# Side-chain swaps in a minibinder against dTDP-4-dehydrorhamnose reductase

Target, dTDP-4-dehydrorhamnose reductase: MKTILMTGLTGTLGPKVAKQFSQRGWHVVEWNHHQVAPDNEQDSNTFWQSQTIDAVCHMAMGSEEWAAWLAKRCAEQKIPYLFVSTAMVFDAEVDGPYGIFNERNTKDDYGLYKVRCEDAIWQVNPDAMIARIGWQIHDEAVGNNMLTHLERQHHEEGVISASQSWYPATSHMDDTAIGFLQLIERNEPGLYHLDSNASERLSFYELVCLLKDYYNKDWNVVANEDYQHDQRLQDERVGLPPLSARFGKPKS

Starting binder, 67 residues: MKPRKAGLGPDMAQFMRTLLELAGIDIDPADLYRRSDDPGDTTRSYADENGEIIDFRKLLRDYPDII

This is the structural model for those sequences.
């Protein structure tokens, strides 16, 4: 039985990823930051040494130092390391879609944090895997989830205003989770872009209309032009199921 | 001198809303301000409308399970 260490298991995406790995026969071990503070080197070393770990999937936020610390442990043991990065490393000043060789031009603090993580990981583990992902969708509208945002907007404003000039990077969390499993089991080093909208090129307006139909929602959806960004992530080597494979095709 | 508003897109605004709610900070992400426009400044944080510092790096460490 192979053991994978995961961070971020009390979040929104983490439990879906853990479920997918467990269903494939992995034993999932949680890093609980309340019990093992990442910036406490002695406790982190003790925890790591107390485990038999065959892979790491680092989904939690924290620091570039923690991301690199985990990457270095994996390099030393020659085990797979997957770090979860973001489409937010790209800023709309240079429009997308973005391939794996596009320059990271973010000016946003979250994007800059992930850029520092990516750089720190490469410095200590050239065999790491880094997966950049977009805005995540799950059927249960809780947590950091596009559906949670849409339901809140509907409830608070009586209308969902959605740009038809924004093409988000986005996937269903279960598709992302299967993608992470495939990356870990394959263990080919490198940078990956994972986006179910890469080939579909749905605007946010079109996506919201698709989700309205799929989830049978009573939403009043109005198009606008308030945000212009082709934020899609492209990778010719790999791909998640396209949005239409999960949600069907737009009716109009 | 008033600092520049953060100007977050919808996906980033939801991320920040979730983070601030976890931290018990009652601020609308639309009302956040940048402390520095220099992307190379690793001490960057946000501020509220009163100039009080919202230490983004500390929040990420304290609430790592946001996604």
């Amino acid at each position: 039985m192979k053991t994978i260490l995961m961070t971020g298991l009390t979040g929104t995406l983490g439990p879906k990823v853990a479920k997918q790995f467990s269903q494939r026969g992995w034993h999932v071990v949680e890093w609980n930051h309340h019990q093992v503070a990442p910036d406490n080197e002695q406790d982190s070393n003790t925890f790591w040494q107390s485990q038999t770990i065959d892979a790491v999937c680092h989904m939690a936020m924290g620091s570039e130092e923690w991301a690199a610390w985990l990457a270095k442990r994996c390099a030393e043991q020659k085990i797979p390391y997957l770090f979860v990065s973001t489409a937010m490393v790209f800023d709309a000043e240079v429009d997308g879609p973005y391939g794996i060789f596009n320059e990271r031009n973010t000016k946003d603090d979250y994007g800059l944090y992930k850029v520092r993580c990516e750089d720190a990981i490469w410095q200590v583990n050239p065999d790491a895997m880094i997966a950049r992902i977009g805005w995540q969708i799950h059927d249960e509208a809780v947590g950091n989830n596009m559906l949670t945002h849409l339901e809140r907007q509907h409830h608070e404003e009586g209308v969902i205003s959605a740009s038809q000039s924004w093409y988000p990077a986005t996937s269903h969390m279960d598709d992302t989770a299967i993608g992470f499993l495939q990356l870990i089991e394959r263990n080919e080093p490198g940078l990956y872009h994972l986006d179910s909208n890469a080939s579909e090129r749905l605007s946010f307006y079109e996506l919201v209309c698709l989700l309205k139909d799929y989830y049978n929602k009573d939403w009043n959806v109005v198009a606008n032009e308030d945000y212009q960004h082709d934020q899609r992530l492209q990778d010719e080597r790999v791909g998640l199921p396209p949005l239409s494979a999960r949600f069907g095709k737009p009716k109009s | 001198m008033k600092p520049r508003k953060a100007g977050l897109g919808p996906d980033m605004a939801q991320f920040m809303r979730t983070l601030l709610e976890l931290a018990g900070i009652d601020i609308d992400p639309a009302d956040l301000y940048r402390r520095s426009d220099d992307p190379g400044d690793t001490t960057r944080s946000y501020a509220d409308e009163n100039g009080e510092i919202i230490d983004f790096r500390k929040l990420l460490r304290d609430y790592p399970d946001i996604i």

The binder's first helix lay against target Met88, Tyr110, Trp135 and Trp166. Its strands and nearby loop faced the charged target stretch Lys107–Asp109, its second helix met target Tyr110 and Tyr113, and its tail ran past target Met61 to the Gly8–Thr12 loop.

All structures and binding effects here are model predictions, and experiments might show something different. Each trial was built on and compared with the best design so far, called the reference. Swaps always name binder residues.

## Trial 1

In simulations of the complex, the Gln14→Ser, Arg17→Gln, Pro64→Ile variant was predicted to bind far less favorably than the reference. Binder Gln14 had hydrogen-bonded to target Trp135 and Asn145, binder Arg17 had rested against target Arg152, and binder Pro64 against target His33 and Met61. The variant could not be placed reliably, so its contacts were unknown and no single swap could be blamed.

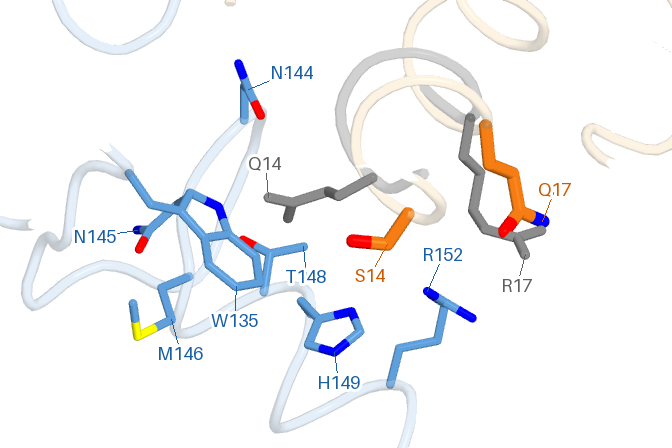
Gln14→Ser and Arg17→Gln laid onto the earlier pose near target Trp135, Asn145 and Arg152, with old side chains gray, new ones orange and target residues blue. Only one of the repeated predictions is pictured each time, with dashes for its possible hydrogen bonds; only those that persist from model to model count as bonds in the text.

## Trial 2

Three swaps were made: Pro10→Ile, Pro39→Tyr and Asp65→Asn. The predicted outcome for binding was a steep decline. Binder Pro10 had sat against target Trp135 and Trp166, binder Pro39 against target Lys107 and Leu112, and binder Asp65 had hydrogen-bonded to target Gly8 and Thr10. No dependable pose emerged. Losing proline rigidity or the aspartate's charge may have mattered.

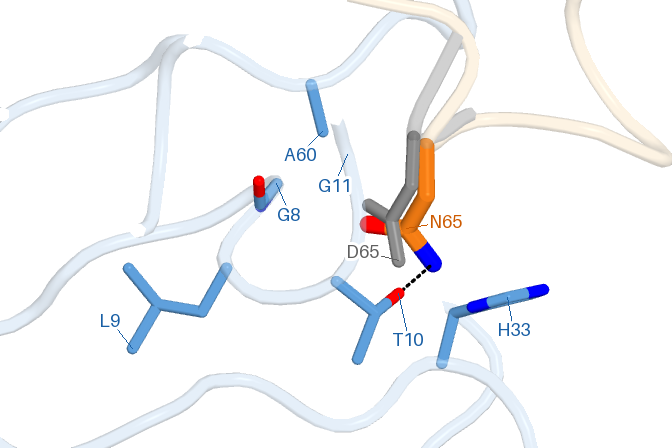
Asp65→Asn beside target Gly8, Thr10 and His33.

## Trial 3

The Phe56→Leu variant, set against the reference, was a stronger predicted binder and was carried forward. Leucine touched target Asp109 and Tyr110 from the second helix, as phenylalanine had. Elsewhere, binder Arg44 gained contact with target Lys107, while binder Gln14 lost target His149. The smaller hydrophobic side chain may have fitted more easily, though the contacts did not establish why.

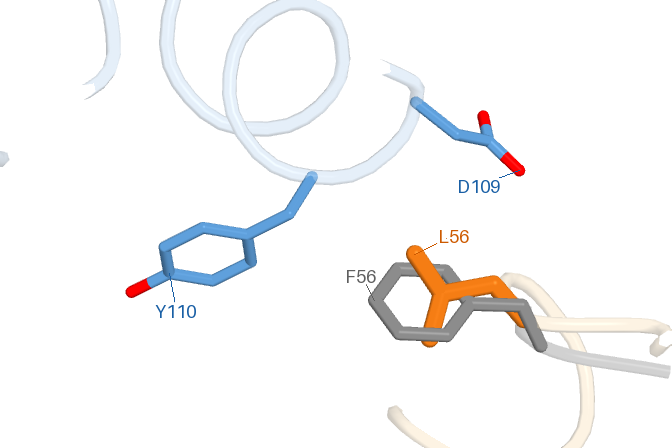
Phe56→Leu beside target Asp109 and Tyr110.

## Trial 4

Together, Asp11→Glu, Tyr46→Phe and Asp62→His greatly weakened predicted binding. The longer acid at binder position 11 kept target Trp135 but exchanged Trp166 for Met88. Without the tyrosine hydroxyl, binder position 46 lost its hydrogen bond to target Asp108, and it also left Asp109. Binder position 62 only grazed target His33 either way. Binder Gln14 also lost its hydrogen bonds, suggesting that the first helix had shifted.

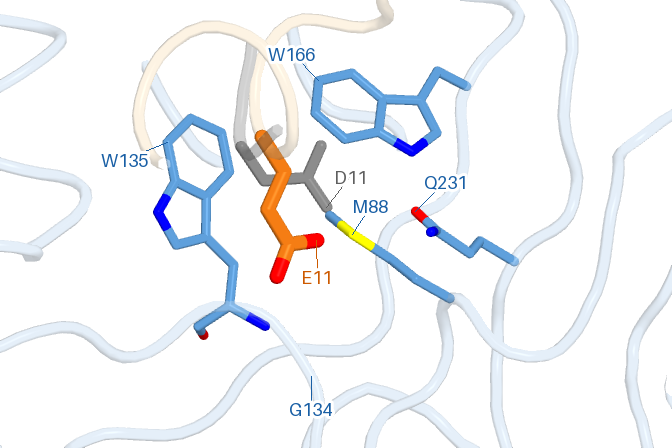
Asp11→Glu among target Met88, Trp135, Trp166 and Gln231.

## Trial 5

In simulations, the Gln14→Ser, Tyr46→Ile, Ile67→Leu variant was predicted to bind more favorably and became the reference. Binder Leu67 kept isoleucine's contacts with target Thr12 and Met61, reached the hydrophobic Leu13 and Val84, and added a backbone hydrogen bond to Leu13. Binder Ser14 gave up glutamine's hydrogen bonds, and binder Ile46 made no lasting contact. A better-seated tail may have outweighed those losses, but no swap was tested alone.

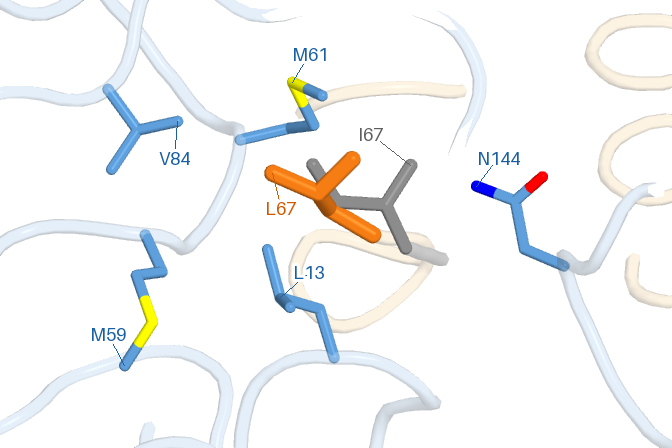
Ile67→Leu among target Leu13, Met61 and Val84.

## Trial 6

One swap was made, Asp41→Glu, and the computed outcome was a decline in binding. Neither acid held a stable contact with the target from this loop. Nearby, binder Ser45 lost a hydrogen bond to target Asp109, so the cost may have come indirectly, through the loop's shape.

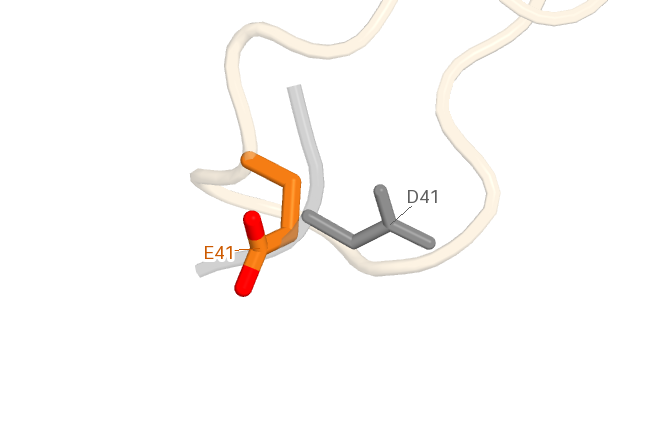
Asp41→Glu, with no target residue close enough to draw.

## Trial 7

The Met12→Ile, Phe15→Ile, Leu67→Phe variant was a weaker predicted binder than the reference. In the first helix, binder position 12 lost target Asp108, and position 15 traded target Met61 for Met88. Binder Phe67 kept the backbone hydrogen bonds but leaned on target Ile133 in place of Leu13 and Val84. Either β-branched residues in the helix or a bulky ring on the tail could have been responsible.

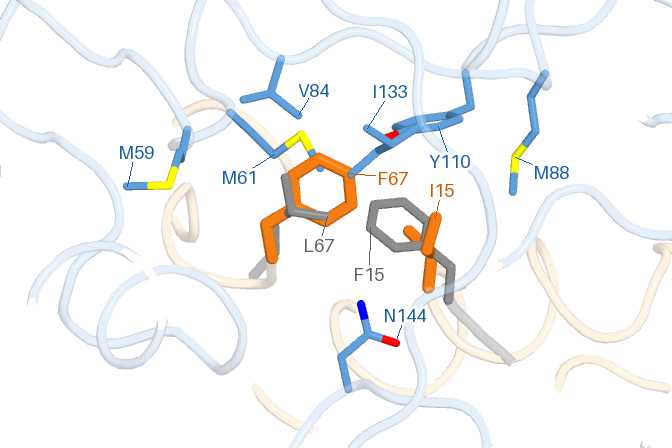
Leu67→Phe and Phe15→Ile with target Met61, Val84, Met88, Tyr110 and Ile133.

## Trial 8

Ser14→Gln, Arg34→Trp and Arg57→Asp together strengthened modelled binding, and all were carried forward. Binder Arg57 had paired with target Glu64 but sat near the like charge of target Arg116; aspartate formed a salt bridge with that arginine instead. Binder Trp34 lay against target Asp108, where arginine had held no steady contact, and the restored binder Gln14 added target Thr148. Turning repulsion into attraction was a plausible contributor, though its share could not be separated.

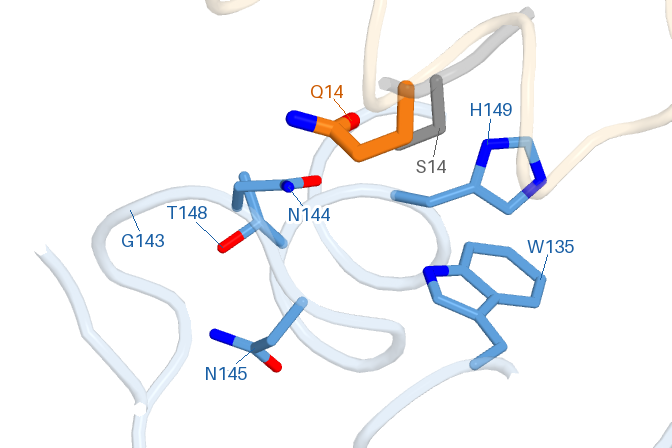
Ser14→Gln near target Trp135, Thr148 and His149.

## Trial 9

In simulations, the Pro10→Val, Asp11→Val, Asp65→Gln variant was predicted to bind far less favorably than the reference. Binder Pro10 and Asp11 had covered target Trp135 and Trp166, with Asp11 hydrogen-bonding to target Gln231, while binder Asp65 had bonded to target Thr10. The variant's placement was too uncertain to read. Valine's side chain cannot hydrogen-bond, and glutamine is longer than aspartate and neutral, so both patches may have suffered.

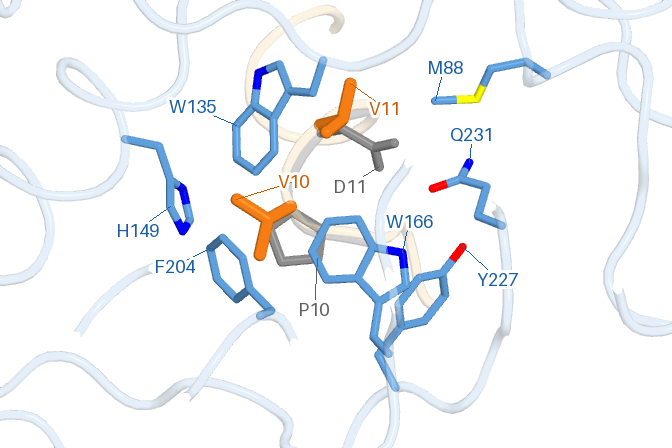
Pro10→Val and Asp11→Val laid onto the earlier pose near target Trp135, Trp166 and Gln231.

## Trial 10

The swap Ile66→Val was made, and the predicted outcome was essentially no change, so the reference stood. Valine kept the tail's contact with target Met61 and its backbone hydrogen bond to target Asn144, although binder Asp41 lost its bond to target Lys107. Isoleucine's extra carbon appeared to add little.

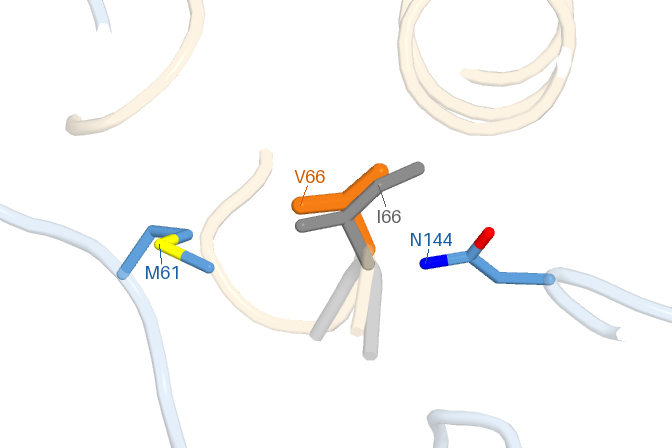
Ile66→Val beside target Met61 and Asn144.

## Trial 11

The Arg17→Val variant, set against the reference, was a much weaker predicted binder. Binder Arg17 had lain against target Arg152 despite their like charges, whereas valine hardly reached it. Backbone hydrogen bonds from binder Asp41 and Ile46 to target Lys107 and Asp109 also disappeared. Arginine's reach, or its greater preference for a helix, seemed to outweigh the repulsion.

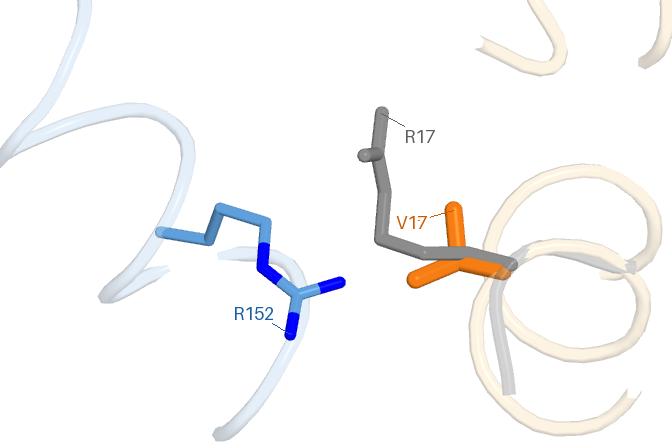
Arg17→Val opposite target Arg152.

## Trial 12

Leu60→Met, Pro64→Trp and Asp65→Thr sharply weakened computed binding. Binder Leu60 had nestled against target Met61 and Tyr113, while binder Pro64 and Asp65 had held the tail on target His33, Met61 and Thr10. No trustworthy pose was found. A large ring replacing proline, or the loss of the acid, might have disrupted the tail's path.

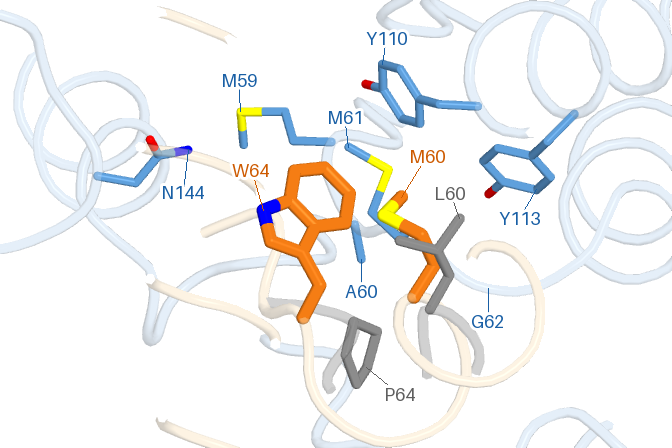
Pro64→Trp and Leu60→Met laid onto the earlier pose near target Met61, Tyr110 and Tyr113.

## Trial 13

In simulations, the Arg44→Ile, Ile46→Leu, Ile66→Leu variant was predicted to bind far less favorably than the reference. Binder Arg44 had formed salt bridges with target Asp91 and Asp108, and binder Ile46 and Ile66 had made backbone hydrogen bonds to target Asp109 and Asn144, respectively. Removing the positive charge from this acidic patch was the likeliest cause, but grouped swaps and an unresolved pose left that open.

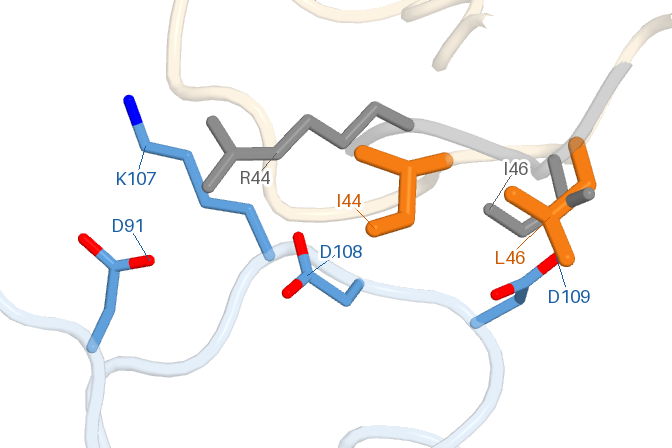
Arg44→Ile and Ile46→Leu laid onto the earlier pose near target Asp91, Lys107, Asp108 and Asp109.

## Trial 14

The binder received Pro10→Trp, Arg17→Glu and Arg44→Lys. The predicted outcome was a large decline in binding. Binder Trp10 reached further, to target residues including Ile160 and Phe204, and binder Glu17 formed a salt bridge with target Arg152. However, binder Lys44 kept the bridge to target Asp91 while losing the one to Asp108, and binder Phe15 and Thr18 left target Met61 and Asn144. The bulky tryptophan may have displaced the first helix; in any case, the added contacts did not compensate.

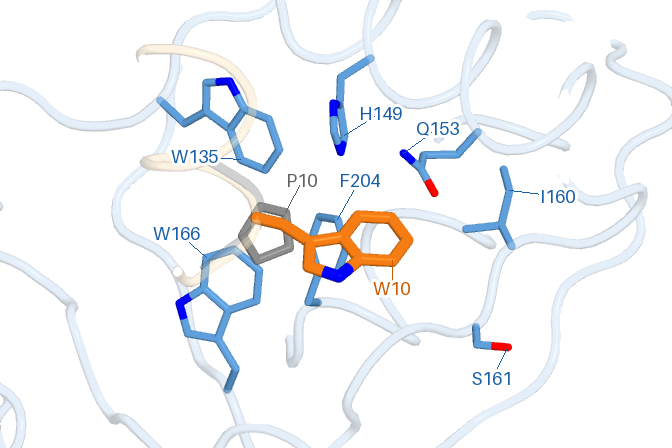
Pro10→Trp among target Trp135, Ile160, Trp166 and Phe204.

## Trial 15

The Asp41→Glu variant, set against the current reference, was a roughly equivalent predicted binder and was not kept. Binder Asp41 had made a backbone hydrogen bond to target Lys107, which glutamate only brushed. The same swap had been unfavorable in trial 6, so its effect may have depended on the surrounding sequence.

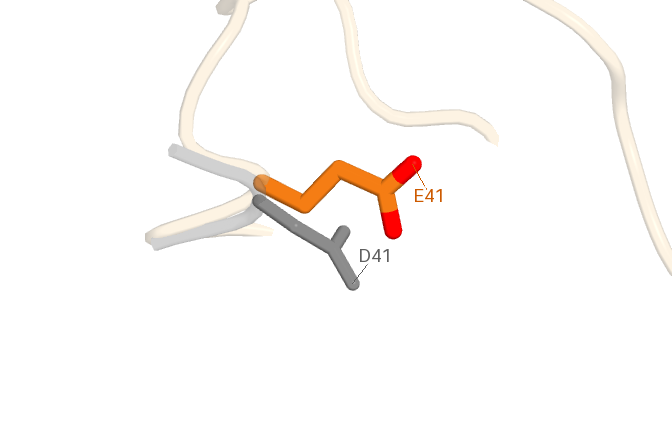
Asp41→Glu, with no target residue near enough to be shown.

## The final design

The best design came from trial 8: MKPRKAGLGPDMAQFMRTLLELAGIDIDPADLYWRSDDPGDTTRSIADENGEIIDLDKLLRDYPDIL

It carried Arg34→Trp, Tyr46→Ile, Phe56→Leu, Arg57→Asp and Ile67→Leu, and was predicted to bind far better than the start, with a confidently modelled interface.

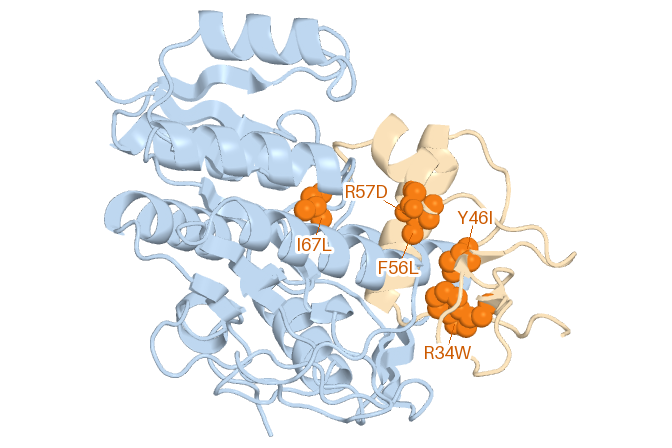
The whole final complex, with the target pale blue, the binder pale orange and side chains that differ from the start as orange spheres.

## What this target wants from a binder

In the first helix, the predictions favored compact binder Pro10 and Asp11 against target Trp135 and Trp166, binder Met12 and Phe15 on target Tyr110, and the long binder Arg17 beside target Arg152. Binder position 14 accommodated glutamine or serine.

Further along, they favored binder Arg44 between target Asp91 and Asp108, leucine over phenylalanine at binder position 56, and an acid at binder position 57 facing target Arg116. In the tail, they favored binder Pro64 on target Met61 and binder Asp65 on target Thr10, followed by isoleucine or valine at 66 and leucine at 67.

Among the retained swaps, only Phe56→Leu was tested alone; the others, including binder Trp34 and Ile46, were supported only in groups. The predictions argued directly against valine at binder position 17, and against replacing binder Pro10, Asp11, Arg44, Pro64 or Asp65, since every group of swaps that altered one of them fared far worse.